# Tuning a nanobody against a DsrE family protein

The starting design is a 120-residue nanobody that sits across a helix and the neighbouring loops of its target, a DsrE family protein from Nitrospirota. All structures and binding outcomes here are computed, not measured.

Target: MTSPLLAEDRAGQQNQSDRQHRVVMHLNSGDEKVQRGVLNNIRHLYQALGHDRLQLELVVHGAGLGLVTKTRTTLGAELTQLKAEYGVQYTACSNTMKAMQVSREDLLDEVGDTVPAMVRLMERQEQGWAYIKP

Starting nanobody: EVQLVESGGGVVQPGGSLRLSCAASGFTLSDYAMYWYRQAAGIERELIAAISDRGSANYVDSVKGRFTISRDNSENTMYLQMNSLRAEDTGLYYCATSLNTGLNGIESYWGQGTLVTVSS

The predicted pose of the binder on its target:
């Protein structure tokens, strides 16, 4: 429990938690303008919905892996800030990592999970998360 | 009371170095991510460096390799070492942190800024 705003379930249910938005966002572009646009979109979603009413996971694969790679990223400070402020989850595609010979040590510390991106995107949608690819 | 006080700004020639300090009070600096921002005249304040609560440092591309963010937890102070300064680095430099209060969302805390002028 990271926020005091989470509703307490005294009678088994709290309507406030039922309106939690859950978004899985998909990024496969190496273009810095696209990557920066995605981060701006994430920030704007949190600003519009409220930081405690949105759970967001950014899944990167393919050419997008560079966004979370220590030596390639141009947006690492922004990723640190988004995670610290909003708790954004960053997930890197393990298949892309293998194909590009990228180890976990090469990824930003902020990356929380490494799994096949298509599996994660499928699983989140099966769990009822909204899917967005900017 | 949360306070952040920057110091160390000044006038320097291109290629020179400066070390900025950010003294924190009212909270334990190492418990939170901390940031450096810069604001040139007529431009929105921009994030340039971040250090996470775990000590991991990250930078925007324009300063990567030239600037180093660090902290001294025993002095409750964050630093920005700026090397190879350029005219475009001229601006007002702020340290900042953001707290997630839960009820009111993200609350930002800023210093008053320290001026860096890079002139030939």
């Amino acid at each position: 429990m990271t926020s005091p705003l989470l509703a307490e379930d005294r009678a088994g249910q709290q309507n406030q938690s039922d309106r939690q938005h859950r978004v899985v966002m998909h990024l496969n572009s190496g273009d810095e303008k696209v990557q920066r646009g995605v981060l701006n979109n994430i920030r704007h979603l949190y600003q519009a919905l409220g930081h405690d009413r949105l759970q967001l996971e950014l899944v990167v694969h393919g050419a997008g892996l560079g966004l979370v790679t220590k030596t390639r990223t141009t947006l690492g400070a922004e990723l640190t800030q988004l995670k610290a402020e909003y708790g954004v989850q960053y997930t890197a595609c393990s298949n892309t990592m293998k194909a590009m010979q990228v180890s976990r040590e090469d990824l930003l510390d902020e990356v929380g999970d490494t799994v096949p991106a298509m599996v994660r995107l499928m699983e989140r949608q099966e769990q009822g998360w909204a899917y967005i690819k900017p | 009371e949360v306070q952040l006080v920057e110091s160390g700004g000044g006038v320097v020639q291109p290629g020179g170095s400066l070390r900025l300090s950010c003294a924190a009070s009212g909270f334990t600096l190492s418990d939170y991510a901390m940031y450096w921002y810069r604001q040139a005249a007529g431009i929105e304040r921009e994030l340039i460096a971040a250090i996470s609560d775990r000590g991991s440092a990250n930078y925007v591309d324009s300063v990567k390799g030239r600037f180093t963010i660090s902290r001294d937890n025993s002095e409750n102070t964050m630093y920005l070492q700026m090397n190879s300064l350029r005219a475009e680095d001229t601006g007002l430099y702020y340290c900042a942190t953001s707290l997630n209060t839960g009820l009111n969302g993200i609350e930002s805390y800023w210093g008053q800024g320290t001026l860096v002028t890079v002139s030939s």

Numbering runs sequentially along each chain, not by an antibody scheme, and all mutations are in the nanobody.

The nanobody's Tyr35, Tyr37, Leu47 and Ala50 cover the target helix around Ala77 and Gln81. In CDR2, Ser56 hydrogen-bonds to target Asp109, and Asn58 to target Thr80 and Glu110. Framework residues Asp61 and Lys64 meet the loop before the helix. From CDR3, Ser98, Asn100 and Ile106 reach a target patch of His51, Glu85 and Tyr86.

## p.Gly105Asn

Is p.Gly105Asn an upgrade over the starting design for binding?

Prediction: No, it's a sideways move. Gly105 in CDR3 only grazes target His51. Asparagine hydrogen-bonds to that histidine through its backbone, with no evident benefit, so the starting design remains the running best.

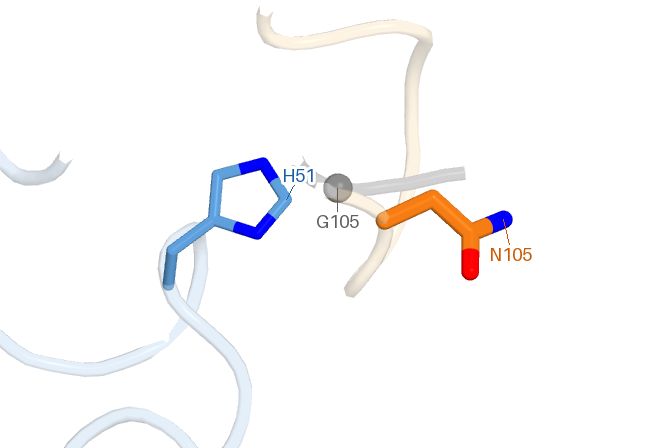
The p.Gly105Asn site beside target His51, with the old residue gray, the new one orange and the target blue. Throughout, dashed lines are the polar contacts of just the one model drawn; a bond that most other predictions lack is treated as absent in the text.

## p.Ser52Thr

Does p.Ser52Thr reduce the nanobody's affinity for the target?

Prediction: Yes, sharply. Ser52 in CDR2 brushes target Thr80 and Glu110, and the mutant has no reliable binding pose. There may be too little room for threonine's extra methyl group.

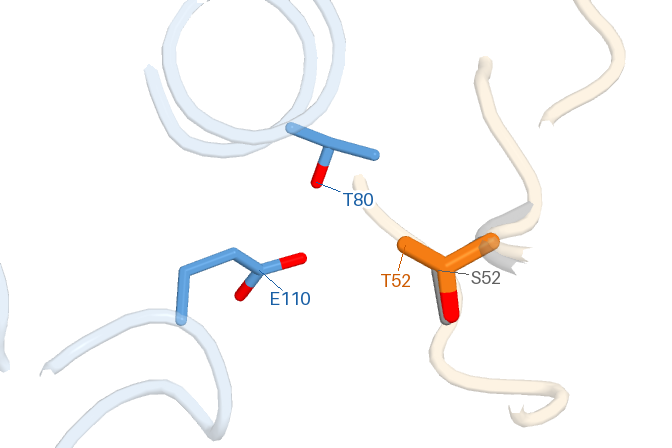
The p.Ser52Thr mutant laid onto the earlier pose, near target Thr80 and Glu110.

## p.Tyr35Arg

Would p.Tyr35Arg be preferred over the running best for engaging the target?

Prediction: No, the running best binds far better. Tyr35 in CDR1 rests against target Gln81, and with arginine the complex becomes uncertain. A flexible, charged side chain is probably a poor substitute for that flat ring.

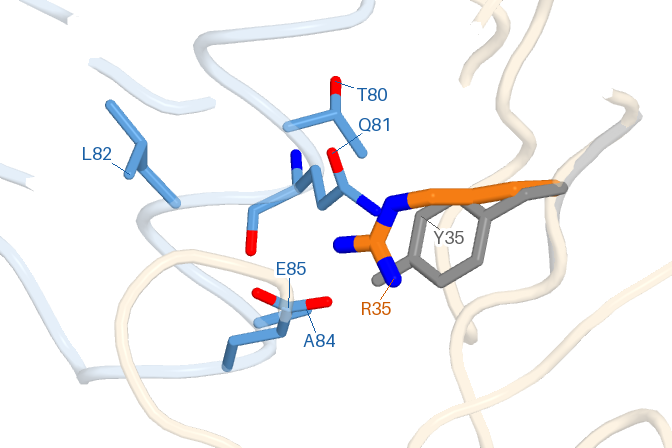
The p.Tyr35Arg mutant on the earlier pose, with target Gln81, Ala84 and Glu85.

## p.Asn100Arg and p.Asn104Gly

Is p.Asn100Arg with p.Asn104Gly an upgrade for binding?

Prediction: Yes, it's an upgrade, and both CDR3 mutations carry forward. Asn100 touches and hydrogen-bonds to target His51. Arginine still leans on that histidine but bonds instead to the backbone of target Glu85, near the helix's C-terminal end, where exposed carbonyls generally suit a positive charge. Position 104 goes from no stable contact to grazing target His51 and Asp52. Neither mutation can take the credit alone.

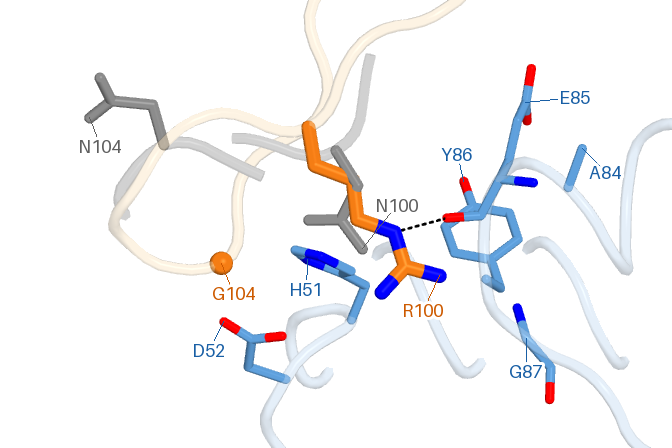
The p.Asn100Arg and p.Asn104Gly sites, with target His51, Asp52 and Glu85.

## p.Gly105Arg

Does p.Gly105Arg reduce affinity?

Prediction: Yes, by a wide margin. Glycine lies lightly against target His51, whereas the arginine mutant cannot be placed with confidence. The bulk may disturb this version of CDR3, though so faint a contact doesn't explain the loss.

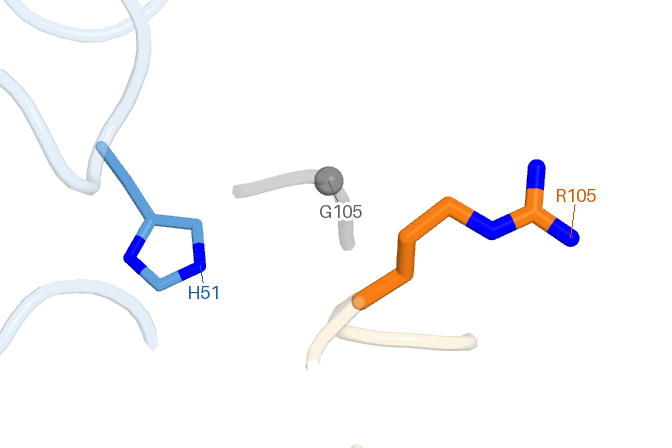
The p.Gly105Arg site beside target His51.

## p.Ile106Val

Would p.Ile106Val be preferred over the running best?

Prediction: Yes, it binds better and becomes the running best. One carbon smaller, valine gives up isoleucine's contact with target His51 but stays against target Glu85 and Tyr86. Nearby, the nanobody's Arg100 gains contact with target Tyr86 and a hydrogen bond to the backbone of target Ala84, while its Thr101 backbone bonds to target His51. The smaller side chain seems to let CDR3 settle more closely.

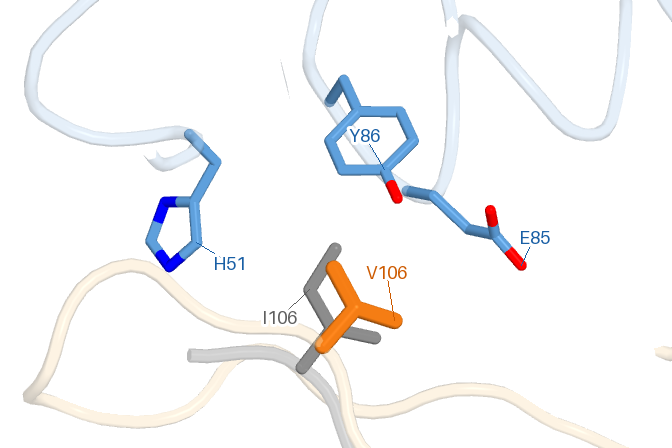
The p.Ile106Val site among target His51, Glu85 and Tyr86.

## p.Arg100Pro

Is p.Arg100Pro an upgrade for binding?

Prediction: No, it's a steep downgrade. Arginine touches target His51 and Tyr86 and bonds to the target backbone at Ala84 and Glu85. Proline, which cannot donate hydrogen bonds, makes no lasting contact. The nanobody also loses bonds from Thr101 to target His51 and from Lys64 to target Lys70, and its Gly104 bonds differently to the histidine. The rigid ring probably reshapes the loop.

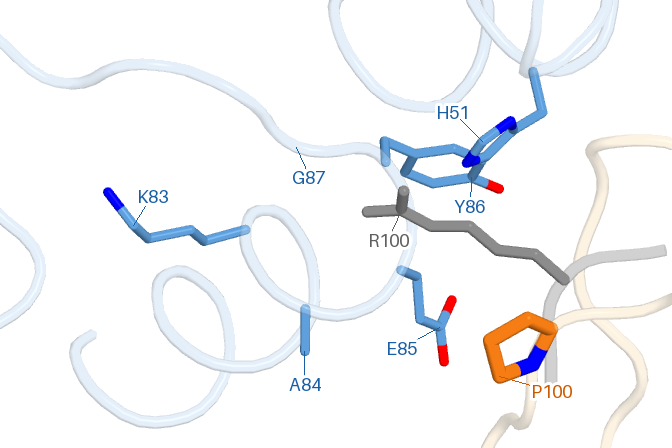
The p.Arg100Pro site, with target His51, Ala84, Glu85 and Tyr86.

## p.Gly105Arg beside Val106

With the nanobody's Val106 in place, does p.Gly105Arg reduce affinity?

Prediction: No, it leaves it about as is, and glycine stays. Both residues hydrogen-bond to target His51 through their backbone, which needs no particular side chain. The neighbouring valine may leave room that isoleucine did not.

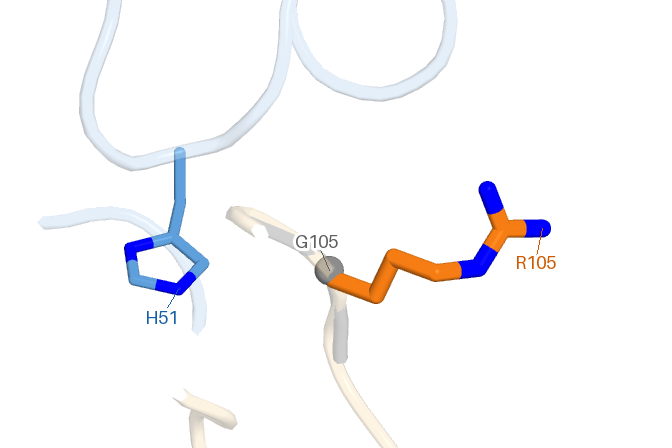
The p.Gly105Arg mutation next to target His51.

## p.Asn58Gly and p.Gly105His

Would a mutant with p.Asn58Gly and p.Gly105His be preferred?

Prediction: No, the running best binds much better. Asn58 lies against target Gly76 and Ala77 and bonds to target Thr80 and Glu110, while glycine merely skims the helix. His105 loses the backbone bond to target His51. The nanobody's Tyr59 gains backbone bonds to target Gly76 and Ala77, but its Arg100 lets go of target His51, Ala84 and Glu85. This suggests a tilt, which either mutation could cause.

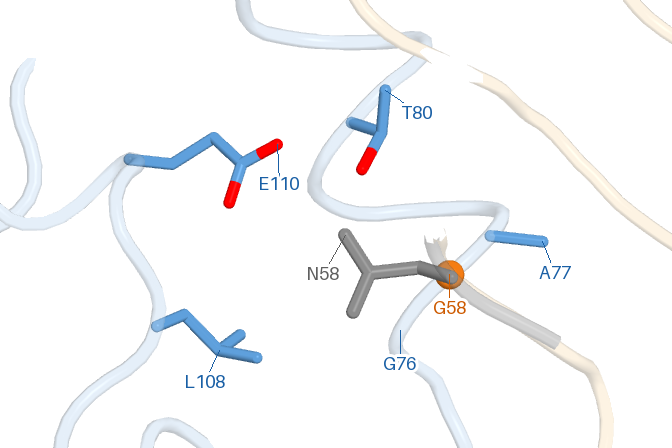
The p.Asn58Gly site, with target Gly76, Ala77, Thr80 and Glu110.

## p.Ser56Tyr and p.Val106Lys

Is p.Ser56Tyr with p.Val106Lys an upgrade for binding?

Prediction: No, it's a major downgrade, with no dependable pose. Bulky tyrosine replaces a serine bonded to target Asp109, and charged lysine replaces a valine nestled against target Glu85 and Tyr86. Either could spoil the fit, and offering a positive charge near that glutamate does not save the pair.

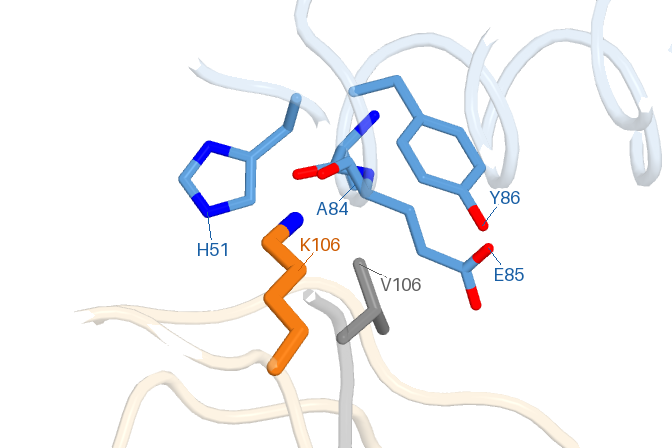
The p.Val106Lys site laid onto the earlier pose, near target His51, Glu85 and Tyr86.

## p.Leu29Phe

Does p.Leu29Phe reduce affinity?

Prediction: No, it raises it, and the mutation joins the running best. Neither leucine nor phenylalanine at this CDR1 position holds a contact with the target, yet the nanobody's Ser56 gains a hydrogen bond to target Glu110. The larger ring may adjust packing beneath the loops, but the contacts don't establish how.

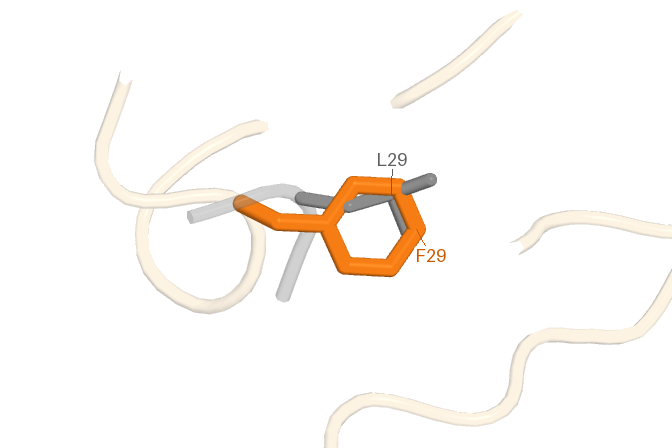
The p.Leu29Phe site, with no target residue close enough to draw.

## p.Tyr35Asn and p.Tyr59Val

Would combining p.Tyr35Asn and p.Tyr59Val be preferable for engaging the target?

Prediction: No, the running best binds far better. The mutant finds no convincing pose after losing the Tyr35 ring against target Gln81 and the Tyr59 ring in CDR2, where contact with target Gly76 and Ala77 is slight. The earlier arginine mutant makes position 35 a suspect, without clearing position 59.

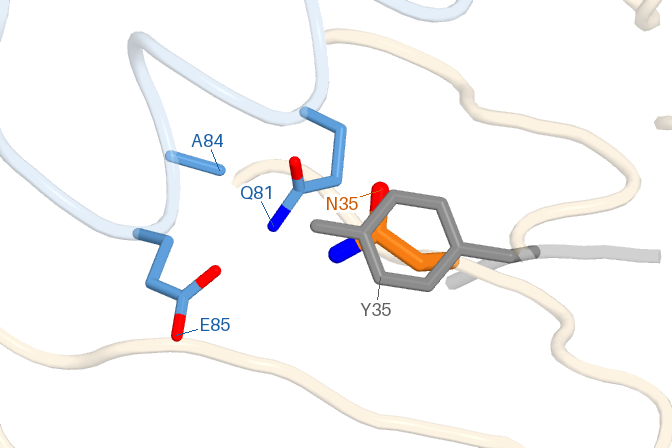
The p.Tyr35Asn site, with target Gln81, Ala84 and Glu85.

## p.Gly105Arg with Phe29 in place

Now that the nanobody carries Phe29, is p.Gly105Arg an upgrade for binding?

Prediction: No, it's a sideways step, and the running best is unchanged. Glycine and arginine both just brush target His51, so the long side chain appears to find nothing useful to hold.

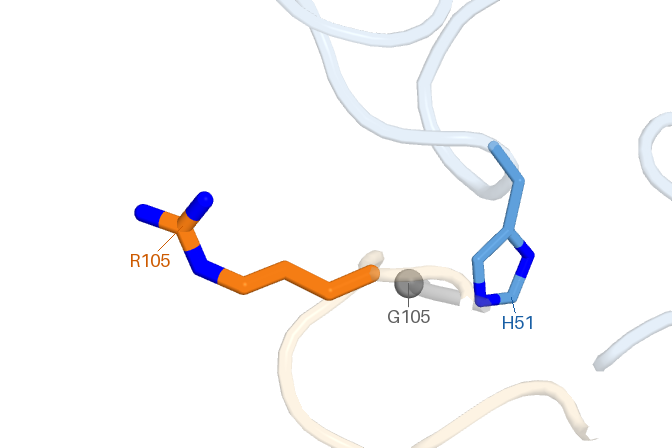
A close-up of p.Gly105Arg and target His51.

## p.Thr101Arg

Does p.Thr101Arg reduce affinity?

Prediction: No, it stays about level, and threonine is retained. This CDR3 position bonds to target His51 through its backbone with either residue, which probably explains the tolerance.

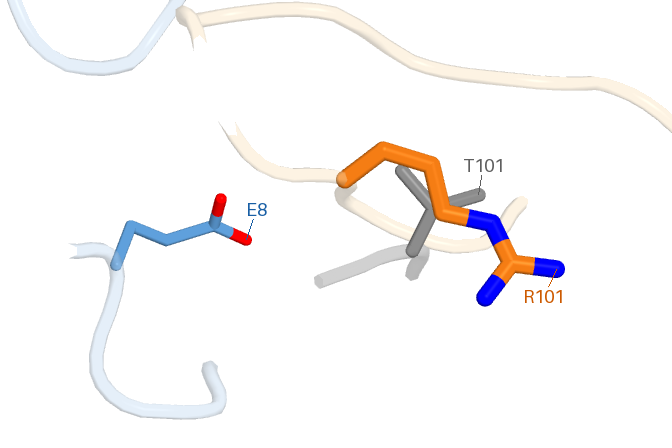
The p.Thr101Arg site, drawn with target Glu8.

## p.Asn58Phe and p.Gly105Thr

Would p.Asn58Phe with p.Gly105Thr be preferred over the running best?

Prediction: No, the running best binds much more strongly, and the mutant's placement is uncertain. Phenylalanine's side chain cannot reproduce asparagine's hydrogen bonds to target Thr80 and Glu110, and may crowd target Gly76. Threonine adds a branch where glycine grazes target His51, so it may share the blame.

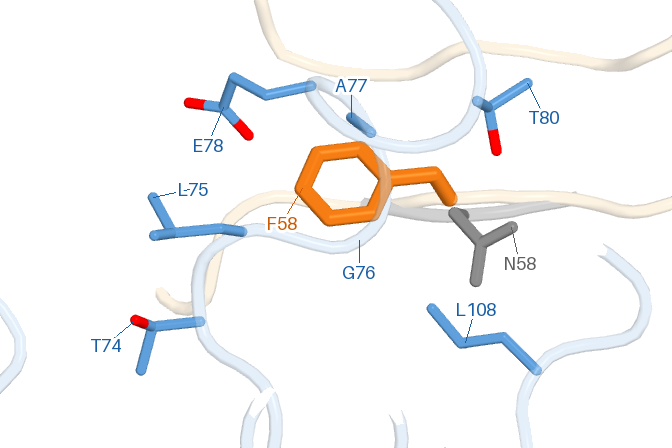
The p.Asn58Phe site laid onto the earlier pose, near target Gly76, Ala77 and Thr80.

## p.Asn58Asp

Is p.Asn58Asp an upgrade for binding?

Prediction: No, it's a large downgrade, leaving no trustworthy pose. Aspartate is about the size of asparagine, which bonds to target Thr80 and Glu110, but it trades a hydrogen-bond donor for a negative charge. Repulsion from that glutamate is a likely cause.

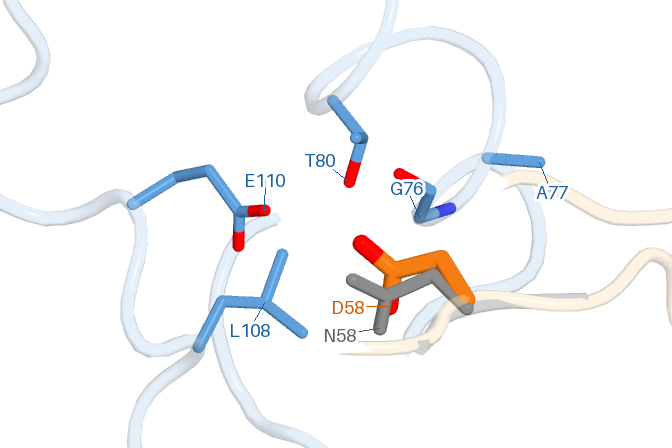
The p.Asn58Asp mutant on the earlier pose, with target Gly76, Thr80 and Glu110.

## The resulting design

The best design carries p.Leu29Phe, p.Asn100Arg, p.Asn104Gly and p.Ile106Val. It is predicted to bind far better than the start, with a confidently modelled interface.

Final nanobody: EVQLVESGGGVVQPGGSLRLSCAASGFTFSDYAMYWYRQAAGIERELIAAISDRGSANYVDSVKGRFTISRDNSENTMYLQMNSLRAEDTGLYYCATSLRTGLGGVESYWGQGTLVTVSS

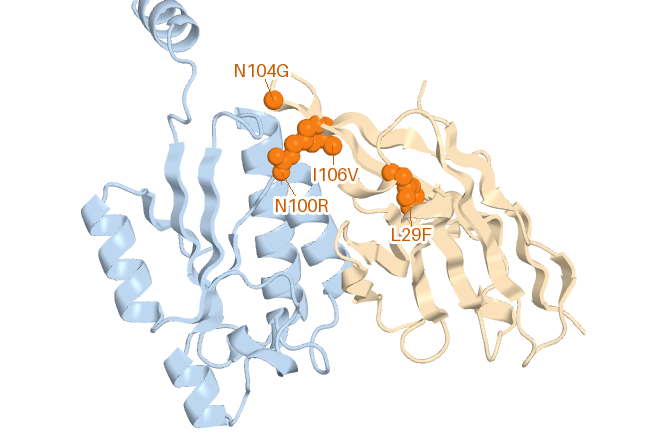
The final complex, with the target pale blue, the nanobody pale orange and the changed side chains as orange spheres.

## What this target wants

Along the helix, the predictions favor keeping the nanobody's Tyr35 ring against target Gln81, supported by Tyr37, Leu47 and Ala50, three positions left untested. In CDR2 they favor small, neutral, polar residues: Ser52, Ser56 facing target Asp109 and Glu110, and especially Asn58, bridging target Thr80 and Glu110.

In CDR3, they favor a long hydrogen-bond donor, Arg100, reaching the helix end, and a compact hydrophobic Val106 against target Glu85 and Tyr86. The backbones of the nanobody's Thr101 and Gly104 hold target His51, while its Phe29 appears to help indirectly.

The predictions argue against extra bulk at nanobody position 52, arginine at 35, a negative charge at 58 and proline at 100. None of the side chains tried at 105 brings a predicted gain, and whether arginine is tolerated there depends on its neighbour.